Engineer: The starting design is a 69-residue minibinder against an EfeO-type cupredoxin-like domain-containing protein from Lactobacillus.

Target: MFFSNKQKQTIVVDKGYEPSEIHFKQGKPAEITFKVKTDNACLREVDFKSLDQKMDLFAPGKHQIAIPTDQKGEIPFVCGMDMFHGKIVVD

Starting binder: SIIRRVRNAKTSDEAYDVMKVFKPRWKSFSRRDKRALARLLRRKAKGAPKGERETYEFLAMFVEKKLAQ

Computed backbone of the complex, before any changes:
Amino acid sequence: MFFSNKQKQTIVVDKGYEPSEIHFKQGKPAEITFKVKTDNACLREVDFKSLDQKMDLFAPGKHQIAIPTDQKGEIPFVCGMDMFHGKIVVD
Amino acid sequence: SIIRRVRNAKTSDEAYDVMKVFKPRWKSFSRRDKRALARLLRRKAKGAPKGERETYEFLAMFVEKKLAQ
């Protein structure tokens, strides 16, 4: 049995994303969990366009996504209407 | 028409789905139509159940912000 050294961040989705800027270290596994606190449909979808991944935050279950950390840079994410923005910084 | 489809939406989820189809074609609609759409969404927000009001308000804000171009 081995303990994971995975970097984890919870993002609360209510009036936008909190936090909206997340920092992960390069070279270590990373995961984001979205906790939905709103029924505002404009926050239903999260789109990680650079990863070609979309999430439906109103679907049942956990809303988790693994974040690639092999390259330094920024990974933006947006809501379905491009009104709420966030970013992940890998450094 | 986008206005007719939004008017006929029975829930804020339906209105959101209509608006997502509309979004890529935003530039093809006149300022008059965009203003009418924003007013319609604001009216729907006022008459909406509590759980739907914020969605309609945010859709209206989306349209209102895009009118500034």

How does it sit?

Analyst: All the structures and outcomes here are model predictions, and none is measured. The binder lays helices 2 and 4 mostly against target loops. On helix 2, Tyr16, Lys20 and Lys23 meet the target's Met81, while Asp17 and Lys20 form salt bridges with its Arg44 and Glu45. On helix 4, Glu54 pairs with target Lys15, Thr55 hydrogen-bonds to the backbone of target Ala41, and Phe58, Leu59 and Phe62 cover a patch formed by target Cys42, Met81, Met83 and Phe84.

Engineer: The binder's Phe58 rests on target Cys42 and Phe84. How does Phe58 to Thr alter recognition?

Analyst: Predicted recognition improves greatly, and this mutant becomes the parent, the design that further edits build on. Threonine keeps both contacts and adds a hydrogen bond to target Asn40. Its hydroxyl and methyl probably suit a spot where polar and nonpolar surfaces meet.

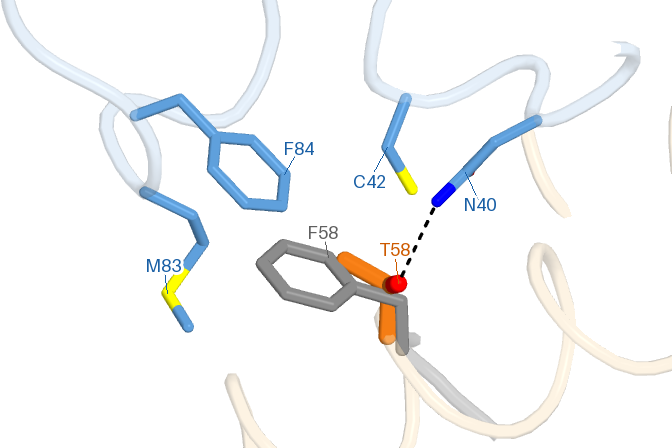
Phe58 to Thr, with the old side chain gray, the new one orange, and target Asn40, Cys42, Met83 and Phe84 blue. These views use one predicted model apiece and draw its polar contacts as dashes; a bond that most other predictions lack is treated as absent in the text.

Engineer: In this parent, Thr58 bonds to target Asn40, Leu59 touches target Cys42 and Met81, and Phe62 lies on both target methionines. Any benefit from combining Thr58 to Asn, Leu59 to Phe and Phe62 to Lys?

Analyst: None. The set is a large predicted liability and is dropped. No reliable pose emerges. Putting a charge against the methionines may hurt, but the edits cannot be separated here.

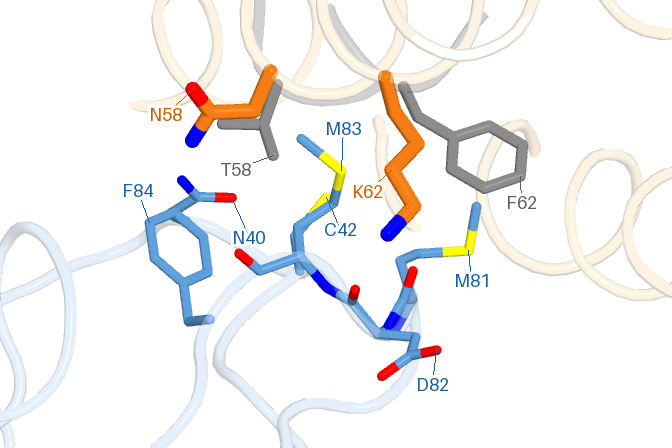
Thr58 to Asn and Phe62 to Lys, overlaid on the parent's pose near target Asn40, Cys42, Met81 and Met83.

Engineer: Does Thr58 to Asn alone, at that contact with target Asn40, Cys42 and Phe84, strengthen binding?

Analyst: No, predicted binding gets much weaker, so threonine stays. Asparagine still bonds to Asn40 and touches Cys42, but loses Phe84. The hydrogen bond seems insufficient without the nonpolar contact that both phenylalanine and threonine supply.

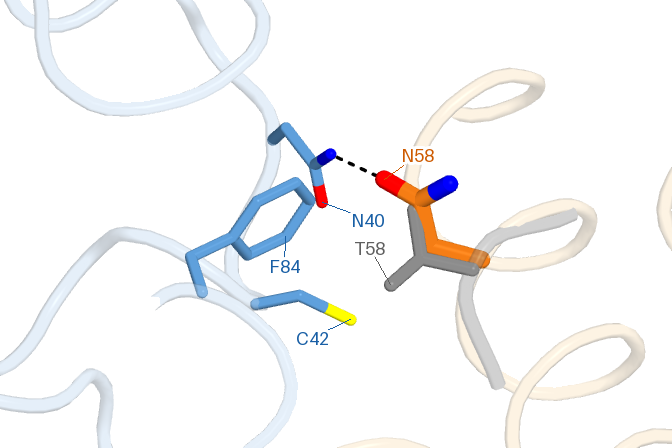
Thr58 to Asn beside target Asn40, Cys42 and Phe84.

Engineer: Leu59 sits against target Cys42 and Met81. What is the expected effect of Leu59 to Tyr?

Analyst: It is expected to diminish binding sharply, and leucine is kept. The mutant has no dependable placement. A long, rigid ring may be too bulky for this space.

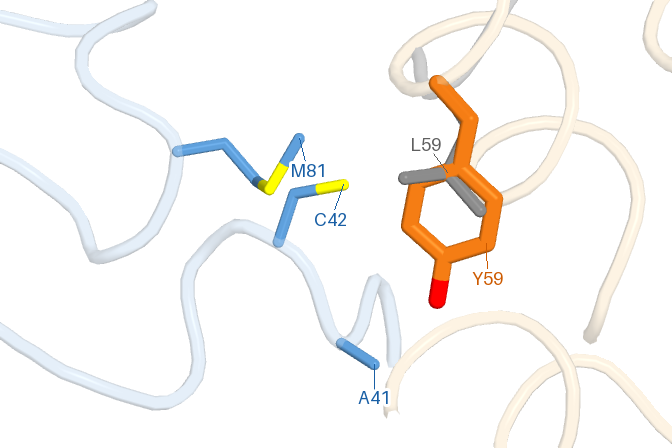
Leu59 to Tyr near target Ala41, Cys42 and Met81.

Engineer: Met19 and Lys20 touch target Met81, Lys20 also pairs with target Glu45, and Thr55 bonds to target Ala41. How do Met19 to Ile, Lys20 to Met and Thr55 to Asp together alter recognition?

Analyst: Modelled recognition worsens greatly, and the parent stands. The pose is uncertain. Losing the salt bridge or bringing an acid near target Asp39 could contribute, though no edit is isolated.

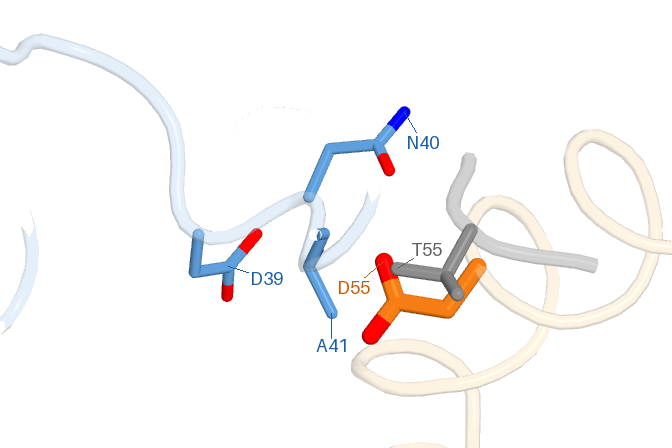
Thr55 to Asp near target Asp39, Asn40 and Ala41.

Engineer: Any benefit from Lys20 to Tyr, at that same contact with target Glu45 and Met81?

Analyst: Yes, a clear predicted benefit, and this is the new parent. Tyrosine hydrogen-bonds to Glu45 and lies against both it and target Gly80. The ring's broad surface plausibly outweighs a salt bridge, which often contributes little when exposed to water.

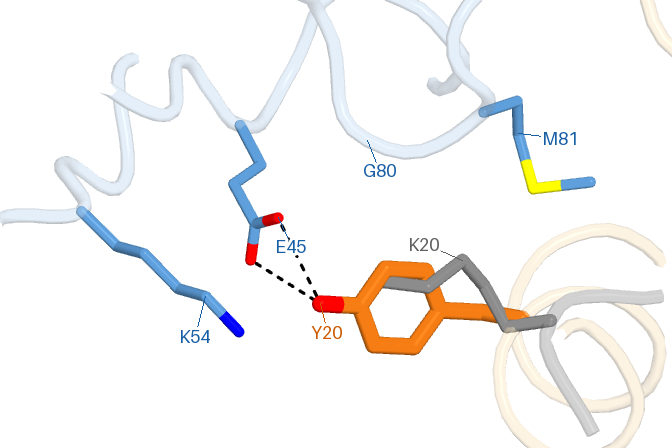
Lys20 to Tyr among target Glu45, Lys54, Gly80 and Met81.

Engineer: Arg25, in a binder loop, has no lasting target contact. Does Arg25 to Val strengthen binding?

Analyst: No, predicted binding stays about the same, and arginine remains. Valine is also away from the target. The binder's Thr55 gains a hydrogen bond to target Asn40, with no apparent benefit.

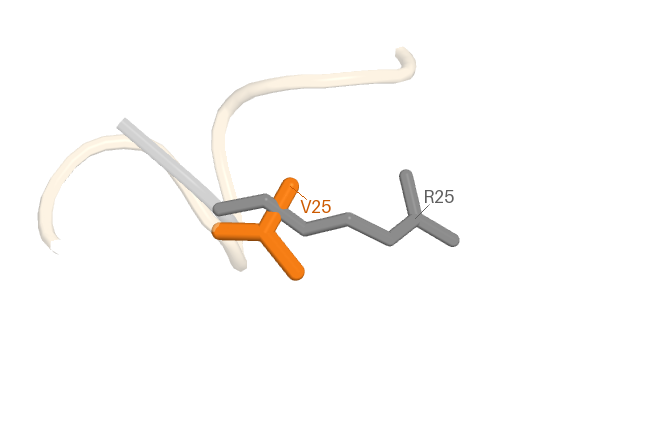
Arg25 to Val, with no target residue near enough to draw.

Engineer: Tyr16 nestles among target Ala41, Cys42, Arg44 and Met81. What should we expect from Tyr16 to Trp?

Analyst: Much weaker predicted binding, so it is set aside. Tryptophan keeps those neighbours and bonds to the Ala41 backbone, while the bond from Thr55 to Asn40 appears again. These contacts do not explain the loss, although the larger ring might fit awkwardly.

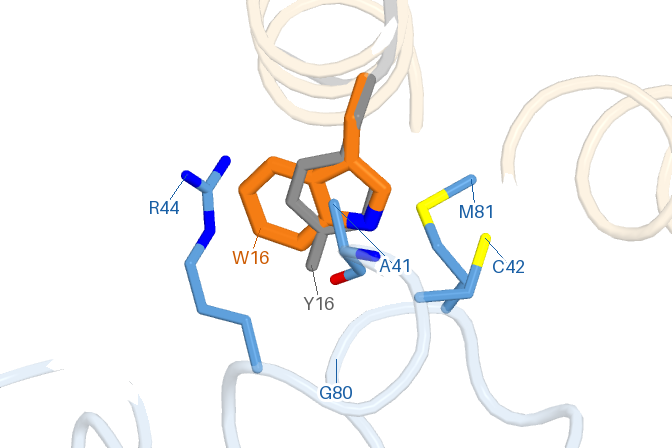
Tyr16 to Trp among target Ala41, Cys42, Arg44 and Met81.

Engineer: Thr55 hydrogen-bonds to the target's Ala41 backbone. How does Thr55 to Leu alter recognition?

Analyst: Predicted recognition worsens markedly, and threonine is retained. Leucine touches Ala41 but cannot make that bond. The binder's Glu54 also stops resting on target Asn40, and its Leu59 leaves target Cys42, suggesting that the small hydroxyl side chain helps seat helix 4.

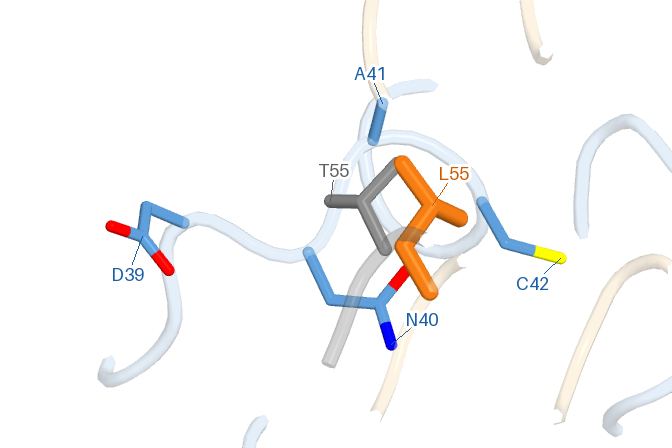
Thr55 to Leu beside target Asp39, Asn40, Ala41 and Cys42.

Engineer: Any benefit from Tyr16 to His, in the site lined by target Ala41, Cys42, Arg44 and Met81?

Analyst: No predicted benefit and no harm, so the parent keeps tyrosine. Histidine loses Arg44, holds the others and bonds to the Ala41 backbone. Thr55 again reaches Asn40. A smaller polar ring seems an adequate substitute.

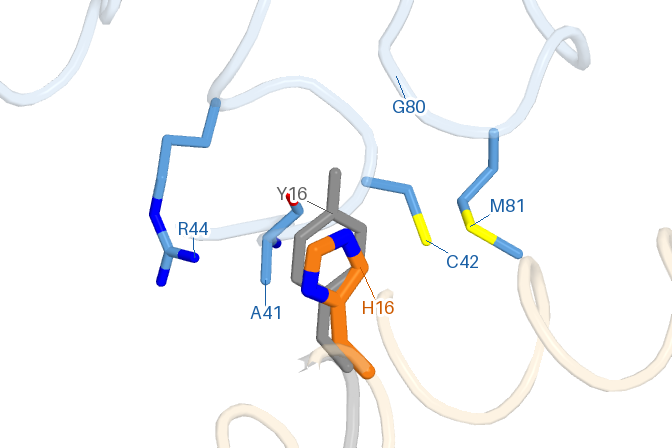
Tyr16 to His among target Ala41, Cys42, Arg44 and Met81.

Engineer: Tyr20 bonds to target Glu45, Thr58 bonds to target Asn40, and Leu59 touches target Cys42. Do Tyr20 to Lys, Thr58 to Asn and Leu59 to Phe together strengthen binding?

Analyst: No, predicted binding gets far weaker, and all are discarded. There is no trustworthy pose. Lys20 and Asn58 are each poorer than the parent's residue in single comparisons, so this says little about Phe59.

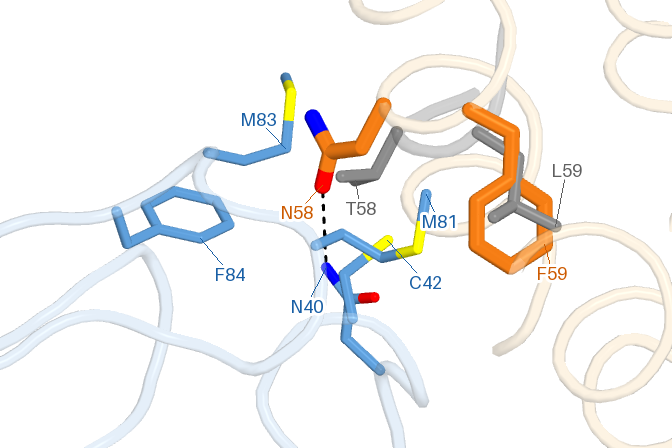
Thr58 to Asn and Leu59 to Phe near target Asn40, Cys42, Met81 and Phe84.

Engineer: What is the expected effect of Tyr16 to Leu, replacing the ring against target Ala41, Cys42, Arg44 and Met81?

Analyst: It is expected to diminish binding greatly, and tyrosine stays. Leucine keeps only Ala41 and Met81. The binder's Tyr20 loses target Glu45, and its Glu54 approaches the like-charged target Asp39, although Thr55 gains the Asn40 bond. Taken with histidine and tryptophan, this suggests that the site prefers a flat ring of moderate size.

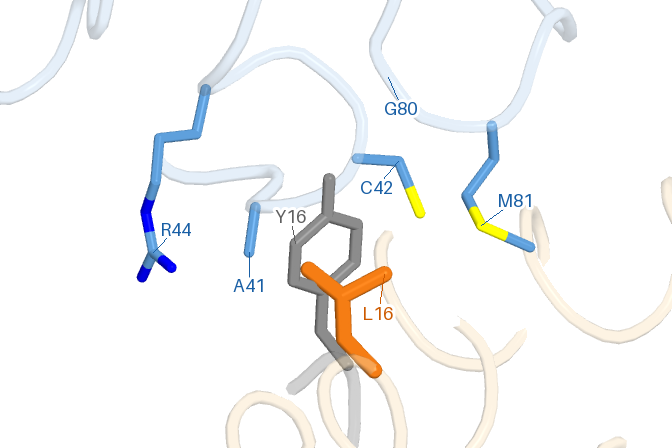
Tyr16 to Leu among target Ala41, Cys42, Arg44 and Met81.

Engineer: Asp13 only grazes target Ala41. How does Asp13 to Met alter recognition?

Analyst: Predicted recognition is essentially unchanged, and the parent stands. Methionine settles against Ala41 and the target's own Phe58, but this patch may be too peripheral to matter much alone.

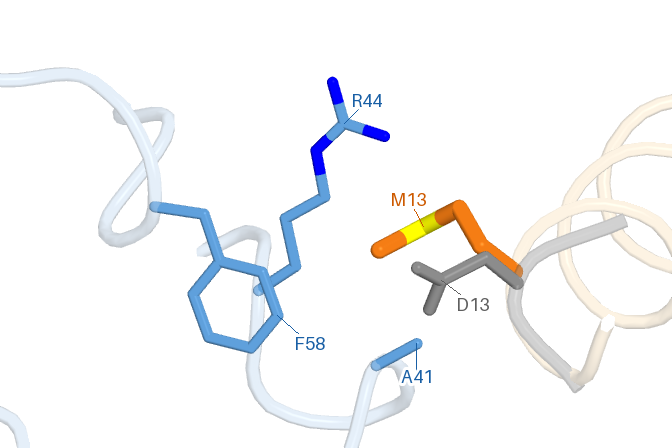
Asp13 to Met near target Ala41, Arg44 and Phe58.

Engineer: Tyr16 and Leu59 both meet target Cys42, while Lys65 brushes target Asp82 and Met83. Any benefit from Tyr16 to Phe, Leu59 to Phe and Lys65 to Ile together?

Analyst: None. They are a severe predicted liability and are not kept. The binder finds no convincing pose. As with tyrosine, a ring at 59 may crowd the interface, but the other edits could also be responsible.

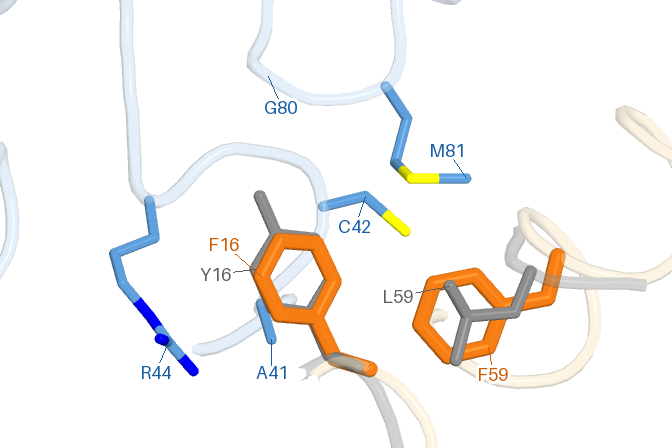
Tyr16 to Phe and Leu59 to Phe near target Ala41, Cys42, Arg44 and Met81.

Engineer: Asp13 skims target Ala41, Leu59 meets target Cys42, and Phe62 covers target Met81 and Met83. Do Asp13 to Ala, Leu59 to Arg and Phe62 to Leu strengthen binding as a set?

Analyst: No, modelled binding gets much weaker, leaving the parent in place. The pose is again unresolved. Burying arginine or shrinking the cover over the methionines could be costly, but neither is examined alone.

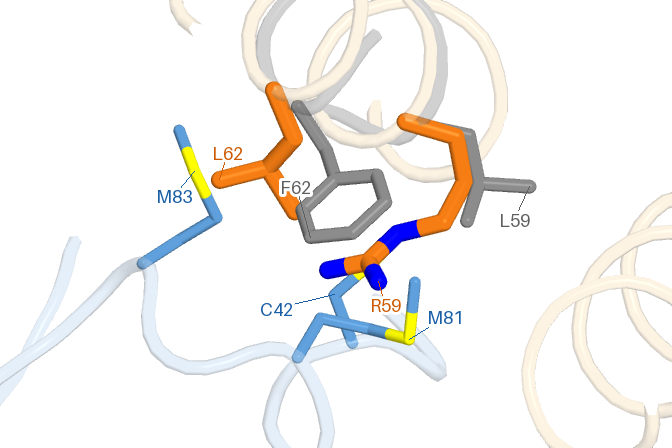
Phe62 to Leu and Leu59 to Arg, overlaid on the parent's pose near target Cys42, Met81 and Met83.

Engineer: Tyr20 lies on target Glu45 and Gly80, bonding to the former. What is expected of Tyr20 to Ser?

Analyst: Plainly weaker predicted binding, so tyrosine is kept. Serine loses both partners and makes only glancing contact with target Met81. It has a hydroxyl, but apparently lacks the reach and surface of the ring.

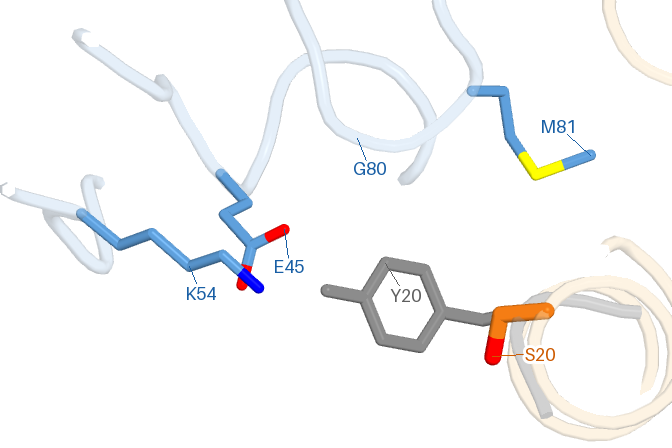
Tyr20 to Ser near target Glu45, Lys54, Gly80 and Met81.

Engineer: Asp13 and Gly51 lightly touch target Ala41 and Asp39 respectively, and Trp26, in a binder loop, makes no steady contact. How do Asp13 to Met, Trp26 to Glu and Gly51 to Ala together alter recognition?

Analyst: Predicted recognition clearly improves, and all three carry forward. Met13 rests on target Ala41 and Phe58, Glu26 stays off the target, and Ala51 still just brushes Asp39. Since Met13 alone is neutral, the contacts do not account for the gain. Alanine might steady helix 4, but no single edit can take the credit.

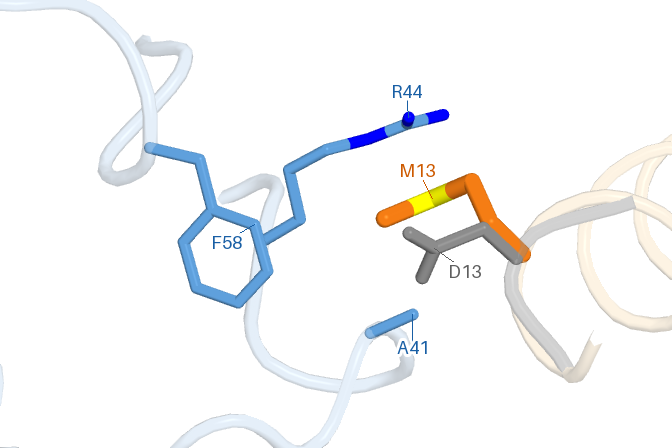
Asp13 to Met in the combined mutant, near target Ala41, Arg44 and Phe58.

Engineer: Which design is best overall?

Analyst: That last mutant, which carries Asp13 to Met, Lys20 to Tyr, Trp26 to Glu, Gly51 to Ala and Phe58 to Thr. Its predicted binding is far better than the starting design's, and its interface is modelled with confidence.

Final binder: SIIRRVRNAKTSMEAYDVMYVFKPREKSFSRRDKRALARLLRRKAKGAPKAERETYETLAMFVEKKLAQ

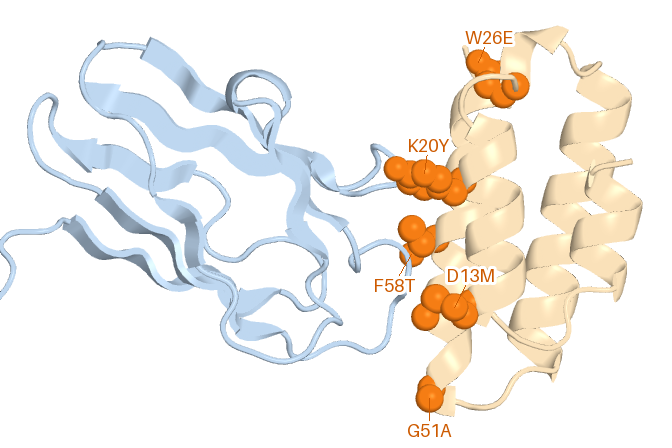
The final complex, with the target pale blue, the binder pale orange and side chains that differ from the start as orange spheres.

Engineer: What does this target want from a binder?

Analyst: On helix 2, the predictions favor tyrosine or histidine at 16, against target Ala41, Cys42 and Met81, and tyrosine at 20, reaching target Glu45 and Gly80. On helix 4, they favor threonine at 55 for the target's Ala41 backbone, and threonine at 58, which combines a bond to target Asn40 with packing on Cys42 and Phe84. Leu59 and Phe62 provide nonpolar cover for the target's Cys42 and methionines, though Phe62 is only changed alongside other edits. The binder's Asp17 and Glu54 keep their salt bridges to target Arg44 and Lys15, but their worth is untested.

The predictions argue against tryptophan or leucine at 16, serine at 20, leucine at 55, asparagine at 58 and tyrosine at 59, and less directly against other rings or charges on the nonpolar patch. They favor side chains that fit closely and offer a polar group where the target has a partner for it, without giving up packing to gain a hydrogen bond.